Lessons from a minibinder against a RimJ/RimL acetyltransferase

The target is an N-acetyltransferase of the RimJ/RimL family from Actinomycetes, and the sequence used here may cover only one domain of the protein.

Target sequence: MGRRDALPDHGHAAAMTLPPWPADSPTSGEVRLRAVEARDSAMARQLSTDPYVPQTGSLPGNASASEAGAWIARQQGRHAEGAGFSFTIARRSDDDGVGHCGLWLKDLDEGRASAGYAISPAERGRGYAGKALAALTEFAWTVPGVQRVELFIEPWNAASIRTAEHAGYLRESLLPGHKMIGGQRRDMGLYVAVRPEDGGPSE

The site centres on a target helix that includes A70, R74, Q75, R78, H79, A80 and E81, a surface that mixes charged and polar side chains with small alanines. Nearby are the stretch from T56 to P60, strands bearing H100, W104 and G116, and M16 from the N-terminal region. The binder is a 71-residue protein with three helices and a short C-terminal tail.

Starting binder: MPNNYSEEEIKEAVEEFMPMMEERLERLKDLSPEKKEKLIKSMIAMAPEFIETLENGGDFRKLLDRLKGPF

The predicted pose of the binder on its target:
Amino acid sequence: MGRRDALPDHGHAAAMTLPPWPADSPTSGEVRLRAVEARDSAMARQLSTDPYVPQTGSLPGNASASEAGAWIARQQGRHAEGAGFSFTIARRSDDDGVGHCGLWLKDLDEGRASAGYAISPAERGRGYAGKALAALTEFAWTVPGVQRVELFIEPWNAASIRTAEHAGYLRESLLPGHKMIGGQRRDMGLYVAVRPEDGGPSE
Amino acid sequence: MPNNYSEEEIKEAVEEFMPMMEERLERLKDLSPEKKEKLIKSMIAMAPEFIETLENGGDFRKLLDRLKGPF
């Protein structure tokens, strides 16, 4: 969007030590957000069969076992490389992975985090997306410097919009052609949750 | 479907891939042993995928974008 002027040469990444991995898994209702693990290969492969999920992230469509393993290793490295927090959404009763989500911090110096999630096709319709988003959002408020969490949702995606609104996100704007998805520029609704102010009532 | 990459296209892909690996190598200096292991494993996972793309004519641009993305 918009033409960029010439930028100063910043040949170095900023010194970006992320806050520590959370000692306690973020949790909401029947889900907890845990580190991605090798046992999540079946979940990753199921996610890869969805027609949309691979277009929005780094998981190849219809991933082989080898590709799922590589994706898992990449997710396990995201915190160390300074990108953010990559979580498996796990069902608390058996700790089985039902999806993936993340909190991404490339714009943390501006107080902005972005979030994304996907639920395995076989696990949809059970409220896990909303609980995962709630847990992720509450976790975001524990990260120093995060003032807002941003979701980018295509306008046609009523289910994701309802999930965001139920979790307290408000649509801030429509961003024409904001993301390349499936080889096409897509309009994205920007949905925002703002860090709650500390404290009880003053009055 | 096979791709017939020009030598220039292959060179571009390698030239973009190598700095990604160098950036990660630089981060290793300041990481705890546990985080070093995770980052090294992530880096090791990238090389076979890159090589397979070269050998099978896959889409380098999509691969490189995938390796940069958070999901």

All the structures and outcomes described here come from computation, and none from experiment.

In the starting model, the binder's first helix presents R24 and R27 to the target's E81. Its second helix lies along the target helix, with K35 against A80, L39 against E81, A45 against A70, and M46 and E49 at R74. From the third helix, binder R66 rests on target G57 and S58, and binder L67 on target R74. The tail, G69, P70 and F71, reaches toward the target's strands. Each variant is made from the best design so far, called the template, and is compared with it. Substitutions always refer to the binder.

The variant R24H/R27I/L39N is predicted to bind more weakly than the starting template. All three of the original side chains meet the target's E81: R24 forms a salt bridge with it, L39 packs against it, and R27 lies along it while hydrogen bonding to the backbone of target M16 and E81. Histidine is shorter than arginine and mostly neutral, isoleucine has no side-chain donor, and asparagine offers less nonpolar surface than leucine. The variant cannot be placed on the target with confidence. Loss of the grip around E81 is a reasonable explanation, though the blame cannot be divided among the substitutions.

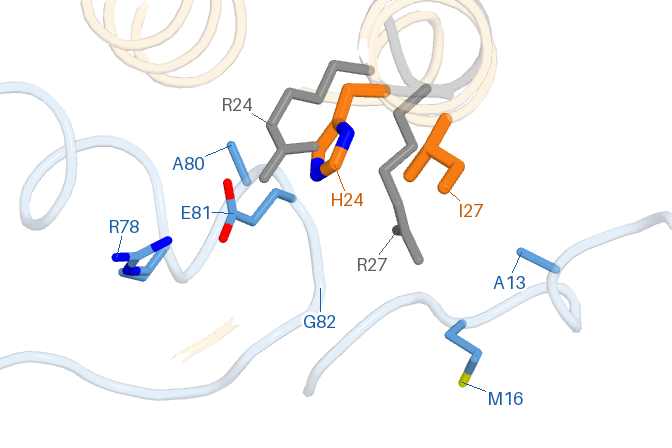
R27I and R24H, overlaid on the template's pose near target M16, R78 and E81, with old side chains in gray, new ones in orange and target residues in blue. Here and below, any dashes link polar atoms that lie close in one sampled model; the description keeps to bonds found in a majority of the models.

With K68M, predicted binding is much weaker. K68, in the third helix, has no persistent contact with the target, yet replacing it leaves the complex without a well-defined arrangement. The contacts do not explain this. Methionine keeps roughly the length of lysine while removing its charge, so an effect on the binder's own structure or overall electrostatics is possible.

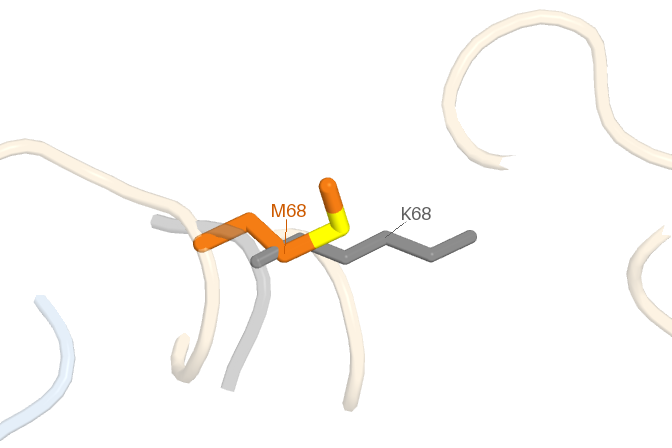
K68M, with no target residue near enough to be drawn.

L39S/R66L/P70E is predicted to bind more weakly, and its position on the target is uncertain. Serine shortens the side chain that lay on target E81, and leucine replaces the arginine that covered target G57 and S58. In the tail, P70 had packed against target W104 while its backbone hydrogen bonded to target R78. Proline restricts the backbone and stacks well on aromatic rings, whereas glutamate is flexible and charged. Any of these changes could contribute.

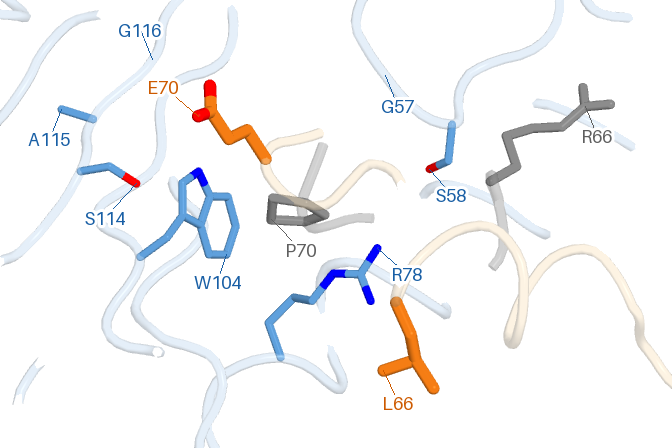
P70E and R66L, shown with target G57, S58, R78 and W104.

The combination R24F/R27E/P70Q is expected to bind much more weakly. No reliable pose emerges, so we can reason only from what is removed. Both arginines facing the target's E81 are gone, and one becomes a glutamate, which would probably be repelled there. The proline against target W104 is also lost. The template remains the starting design.

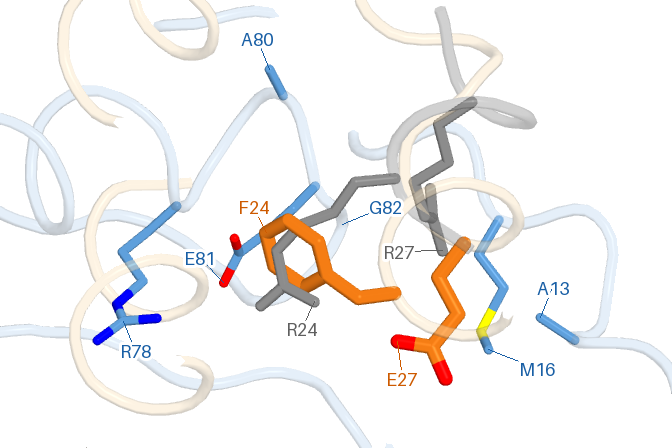
R27E and R24F, superimposed on the template's pose beside target M16, R78, A80 and E81.

K35Y leaves predicted binding about the same. The lysine, in the second helix, packs against target A80, and the tyrosine packs against the neighbouring H79 instead. This looks like an even exchange of one modest contact for another, and the substitution is not kept.

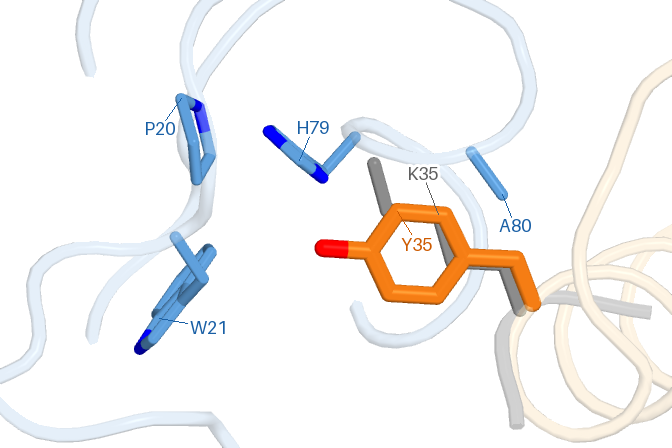
K35Y, with target P20, W21, H79 and A80.

F71Q, at the binder's C-terminus, is predicted to bind more tightly. The phenylalanine packs against target H100, W104 and G116, with its backbone hydrogen bonded to target S58. Glutamine keeps the packing on W104 and G116, but the backbone now bonds to target W71 and Q75. The neighbours adjust too: binder P70 gains a backbone hydrogen bond to Q75, and binder R66 bonds to the backbone of S58. A slimmer, polar residue seems to let the tail settle where more of its polar groups find partners, even though an aromatic ring is given up. This variant becomes the template.

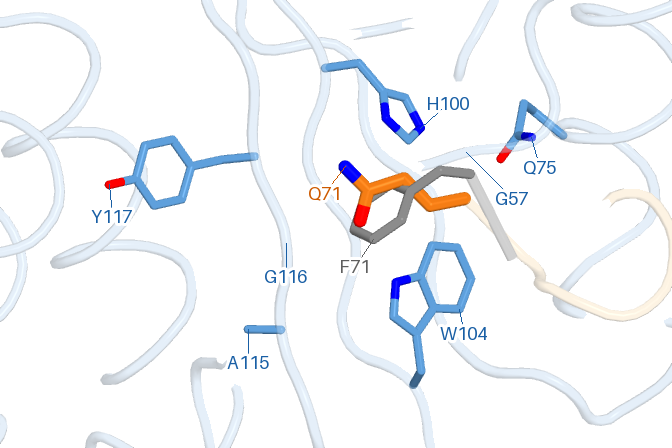
F71Q among target G57, Q75, H100, W104 and G116.

K38F is predicted to bind much more weakly than the new template. K38, in the second helix, packs against target Q76, and with phenylalanine there the binder has no dependable placement. A flexible lysine can lay its stem on a polar neighbour and leave its charge in water. A rigid ring may simply not fit between the two helices.

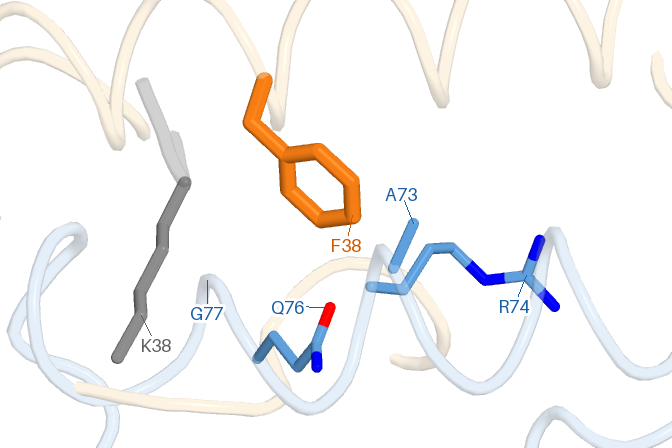
K38F, laid onto the template's pose next to target A73, R74, Q76 and G77.

For K35R/S42N/P70K, too, the prediction is much weaker binding, with no trustworthy pose. In this template K35 hydrogen bonds to target H79 and packs on A80, while S42 only grazes target A73, R74, G77 and E81. Binder P70 rests on target W104 and makes backbone hydrogen bonds to Q75 and R78. Asparagine might crowd the space opposite G77, and lysine at 70 might loosen the tail while bringing positive charge toward R78. The variant does not separate these possibilities from an effect of arginine at 35.

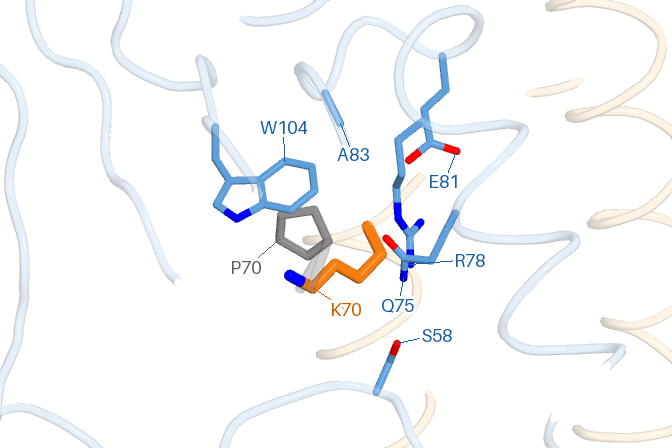
P70K, placed on the template's pose with target Q75, R78, E81 and W104.

L31F is expected to bind much more weakly. L31, in the loop between the first two helices, only brushes target A80, and so light a contact hardly accounts for the variant's lack of a settled pose. Perhaps the larger ring disturbs the loop and the helices on either side of it.

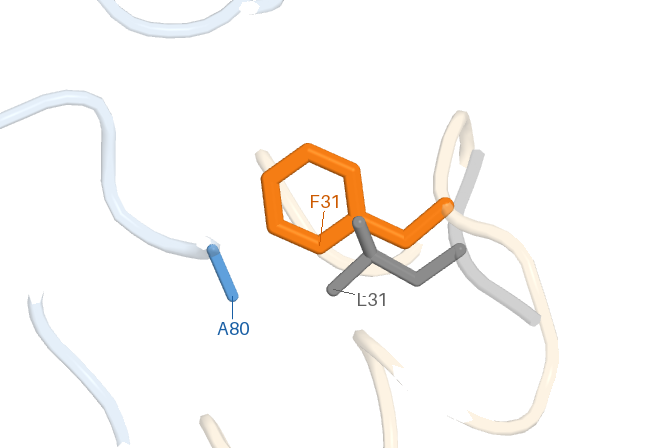
L31F beside target A80.

The conservative substitution D65E is predicted to bind more weakly. Neither aspartate nor glutamate at this third-helix position makes a lasting contact with the target, and the charge is unchanged. The contacts offer no explanation.

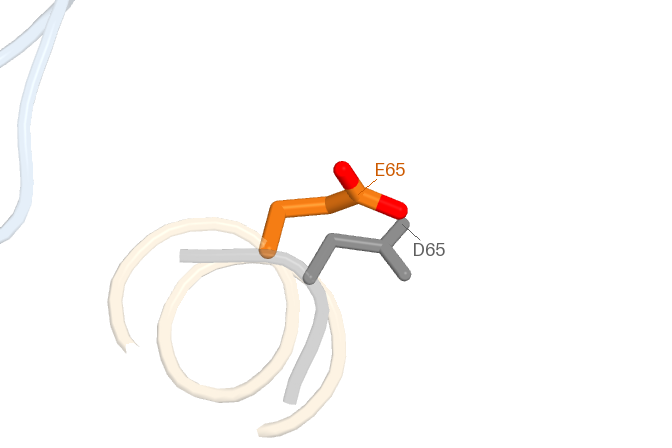
D65E, with no target residue within drawing range.

A45F/P70W/Q71L gives much weaker predicted binding, and its docking is unresolved. The binder's A45 sits against the target's A70, where a phenylalanine would need far more room. Tryptophan replaces the compact proline against target W104, and leucine replaces the glutamine that packs on target W104 and G116. Added hydrophobic bulk helps only where there is space for it, and crowding at one or more of these positions is plausible.

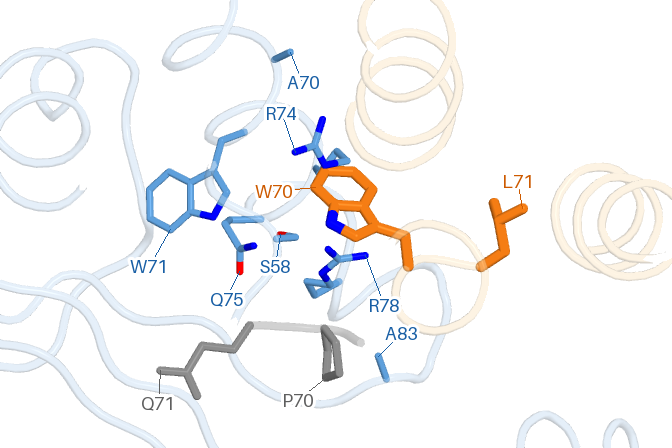
P70W and Q71L, overlaid on the template's pose near target S58, W71, R74, Q75 and R78.

M46G is predicted to bind much more weakly. The methionine packs against target R74, whose long side chain offers nonpolar surface as well as charge. Glycine removes that packing and also tends to destabilize a helix. Either effect could explain why the binder no longer takes up a definite position.

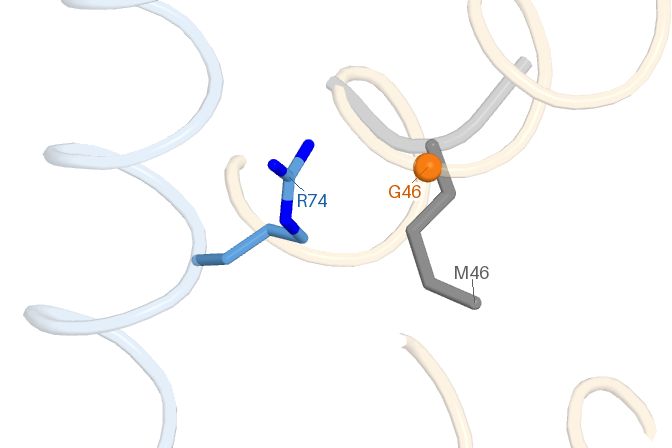
M46G opposite target R74.

G69N is predicted to bind much more tightly. The glycine, at the start of the tail, makes only glancing contact with target S58 and R78. Asparagine hydrogen bonds to the backbone of target T56 and packs against G57. Binder Q71 also gains packing on G57 and a hydrogen bond to target H100. Asparagine tolerates many of the backbone shapes that glycine adopts, so it probably adds an anchor without straining the tail. The template now carries both G69N and F71Q.

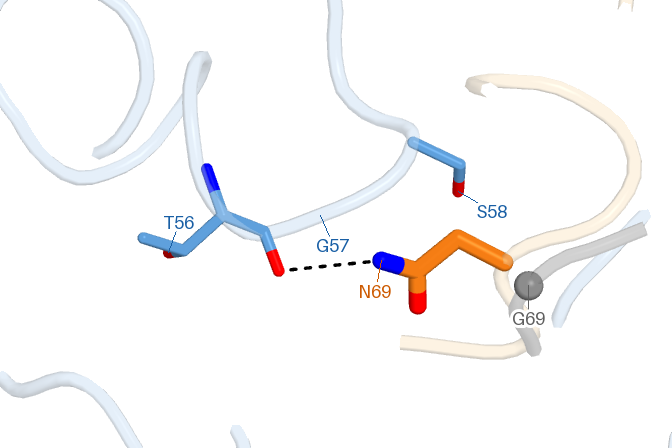
G69N with target T56, G57 and S58.

Against this template, R27Y/L39I/S42N is expected to bind much more weakly, and no convincing pose is found. R27 had packed on target M16 and E81 and hydrogen bonded to the E81 backbone, an arrangement tyrosine is unlikely to reproduce. Isoleucine changes the shape of the side chain lying on E81, and asparagine again enlarges the serine facing the target helix. Every variant so far that replaces R27 is predicted to be weaker, but each has other substitutions as well.

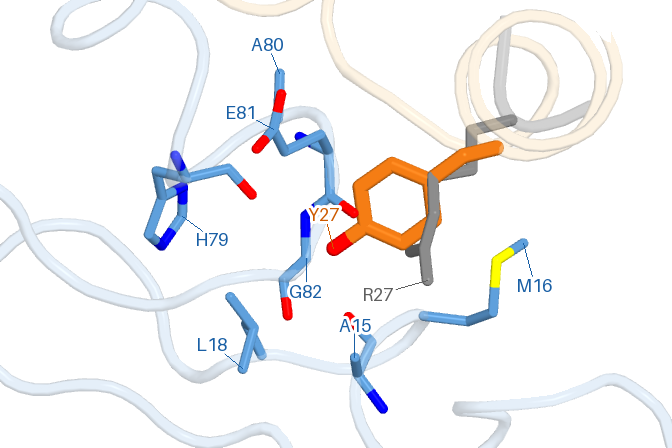
R27Y, superimposed on the template's pose near target M16, H79, A80 and E81.

K68M, made on the current template, is again predicted to bind much more weakly. As before, the lysine has no stable partner on the target and the variant's placement is uncertain. The same result in two backgrounds suggests that K68 matters, though the reason remains unclear.

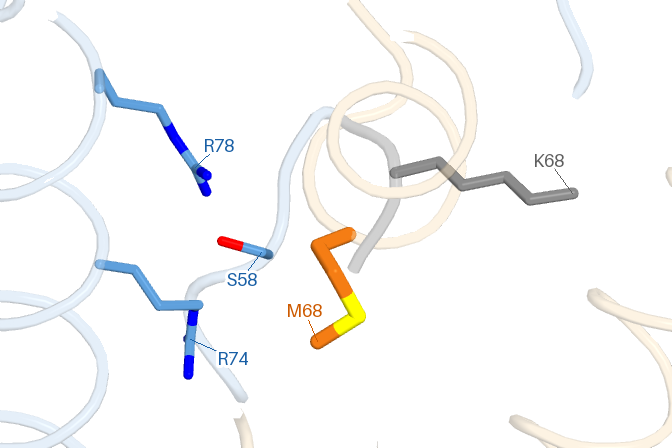
K68M, shown with target S58, R74 and R78.

K35Y/E49I/R66S makes no appreciable difference to predicted binding. Y35 retains the lysine's hydrogen bond to target H79 and adds packing on L18, H79 and A80. I49 packs against target R74, giving up the glutamate's salt bridge to it but also removing a negative charge near target E67. S66 loses most of the arginine's packing on target S58 and P60, while removing a positive charge near R74. Elsewhere, binder S42 and A45 gain hydrogen bonds with R74, binder M46 and L67 lose their packing on it, and binder Q71 leaves target G57. Gains and losses appear to cancel, and the template is unchanged.

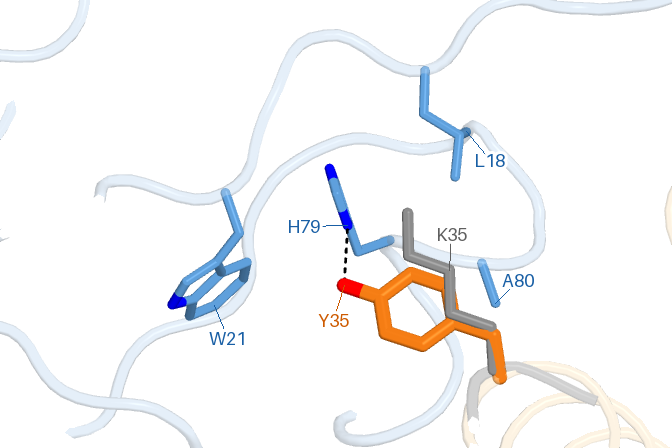
K35Y with target L18, W21, H79 and A80.

Y5V/P19E/K62A is predicted to bind more tightly and is carried forward. None of these positions, in the N-terminal loop, first helix and third helix respectively, touches the target consistently before or after. The gain at the interface is a hydrogen bond from the backbone of binder N69 to target R78. Glutamate suits a helix better than proline, and alanine is a good helix former, so a steadier fold may be responsible. No single substitution can be credited.

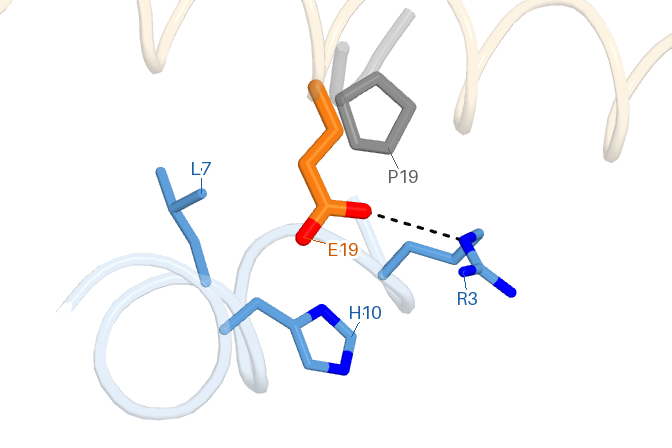
P19E, drawn with target R3, L7 and H10.

This last variant is the best design overall. It differs from the start by Y5V/P19E/K62A/G69N/F71Q, is predicted to bind much more tightly than the start, and has a confidently modelled interface.

Final binder: MPNNVSEEEIKEAVEEFMEMMEERLERLKDLSPEKKEKLIKSMIAMAPEFIETLENGGDFRALLDRLKNPQ

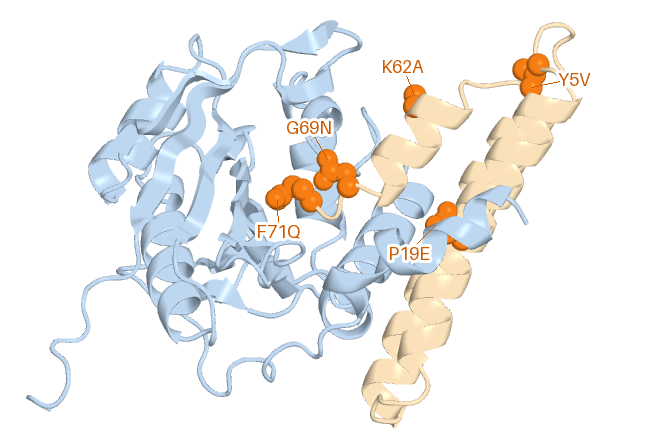
The final complex, with the target in pale blue, the binder in pale orange and the side chains that differ from the start as orange spheres.

For this target, the predictions favor a binder with a polar tail and a close fit along the target helix. The clearest gains are asparagine at binder position 69, reaching the backbone of target T56, and glutamine at 71, which in the final model hydrogen bonds to target H100 and W104. Between them, P70 packs on target W104 and R78. Along the helix, the predictions favor methionine at binder 46 against target R74 and a flexible lysine at 38. They also favor keeping R24, R27 and L39 around target E81, small residues at 42 and 45, and the proline at 70, although these were changed only in combinations.

Binder position 35 accepts lysine or tyrosine, and the charges at 49 and 66 appear dispensable when replaced together with K35Y. The predictions argue against phenylalanine at 31 or 38, glycine at 46, and the substitutions D65E and K68M, even though those last two positions have no regular contact with the target.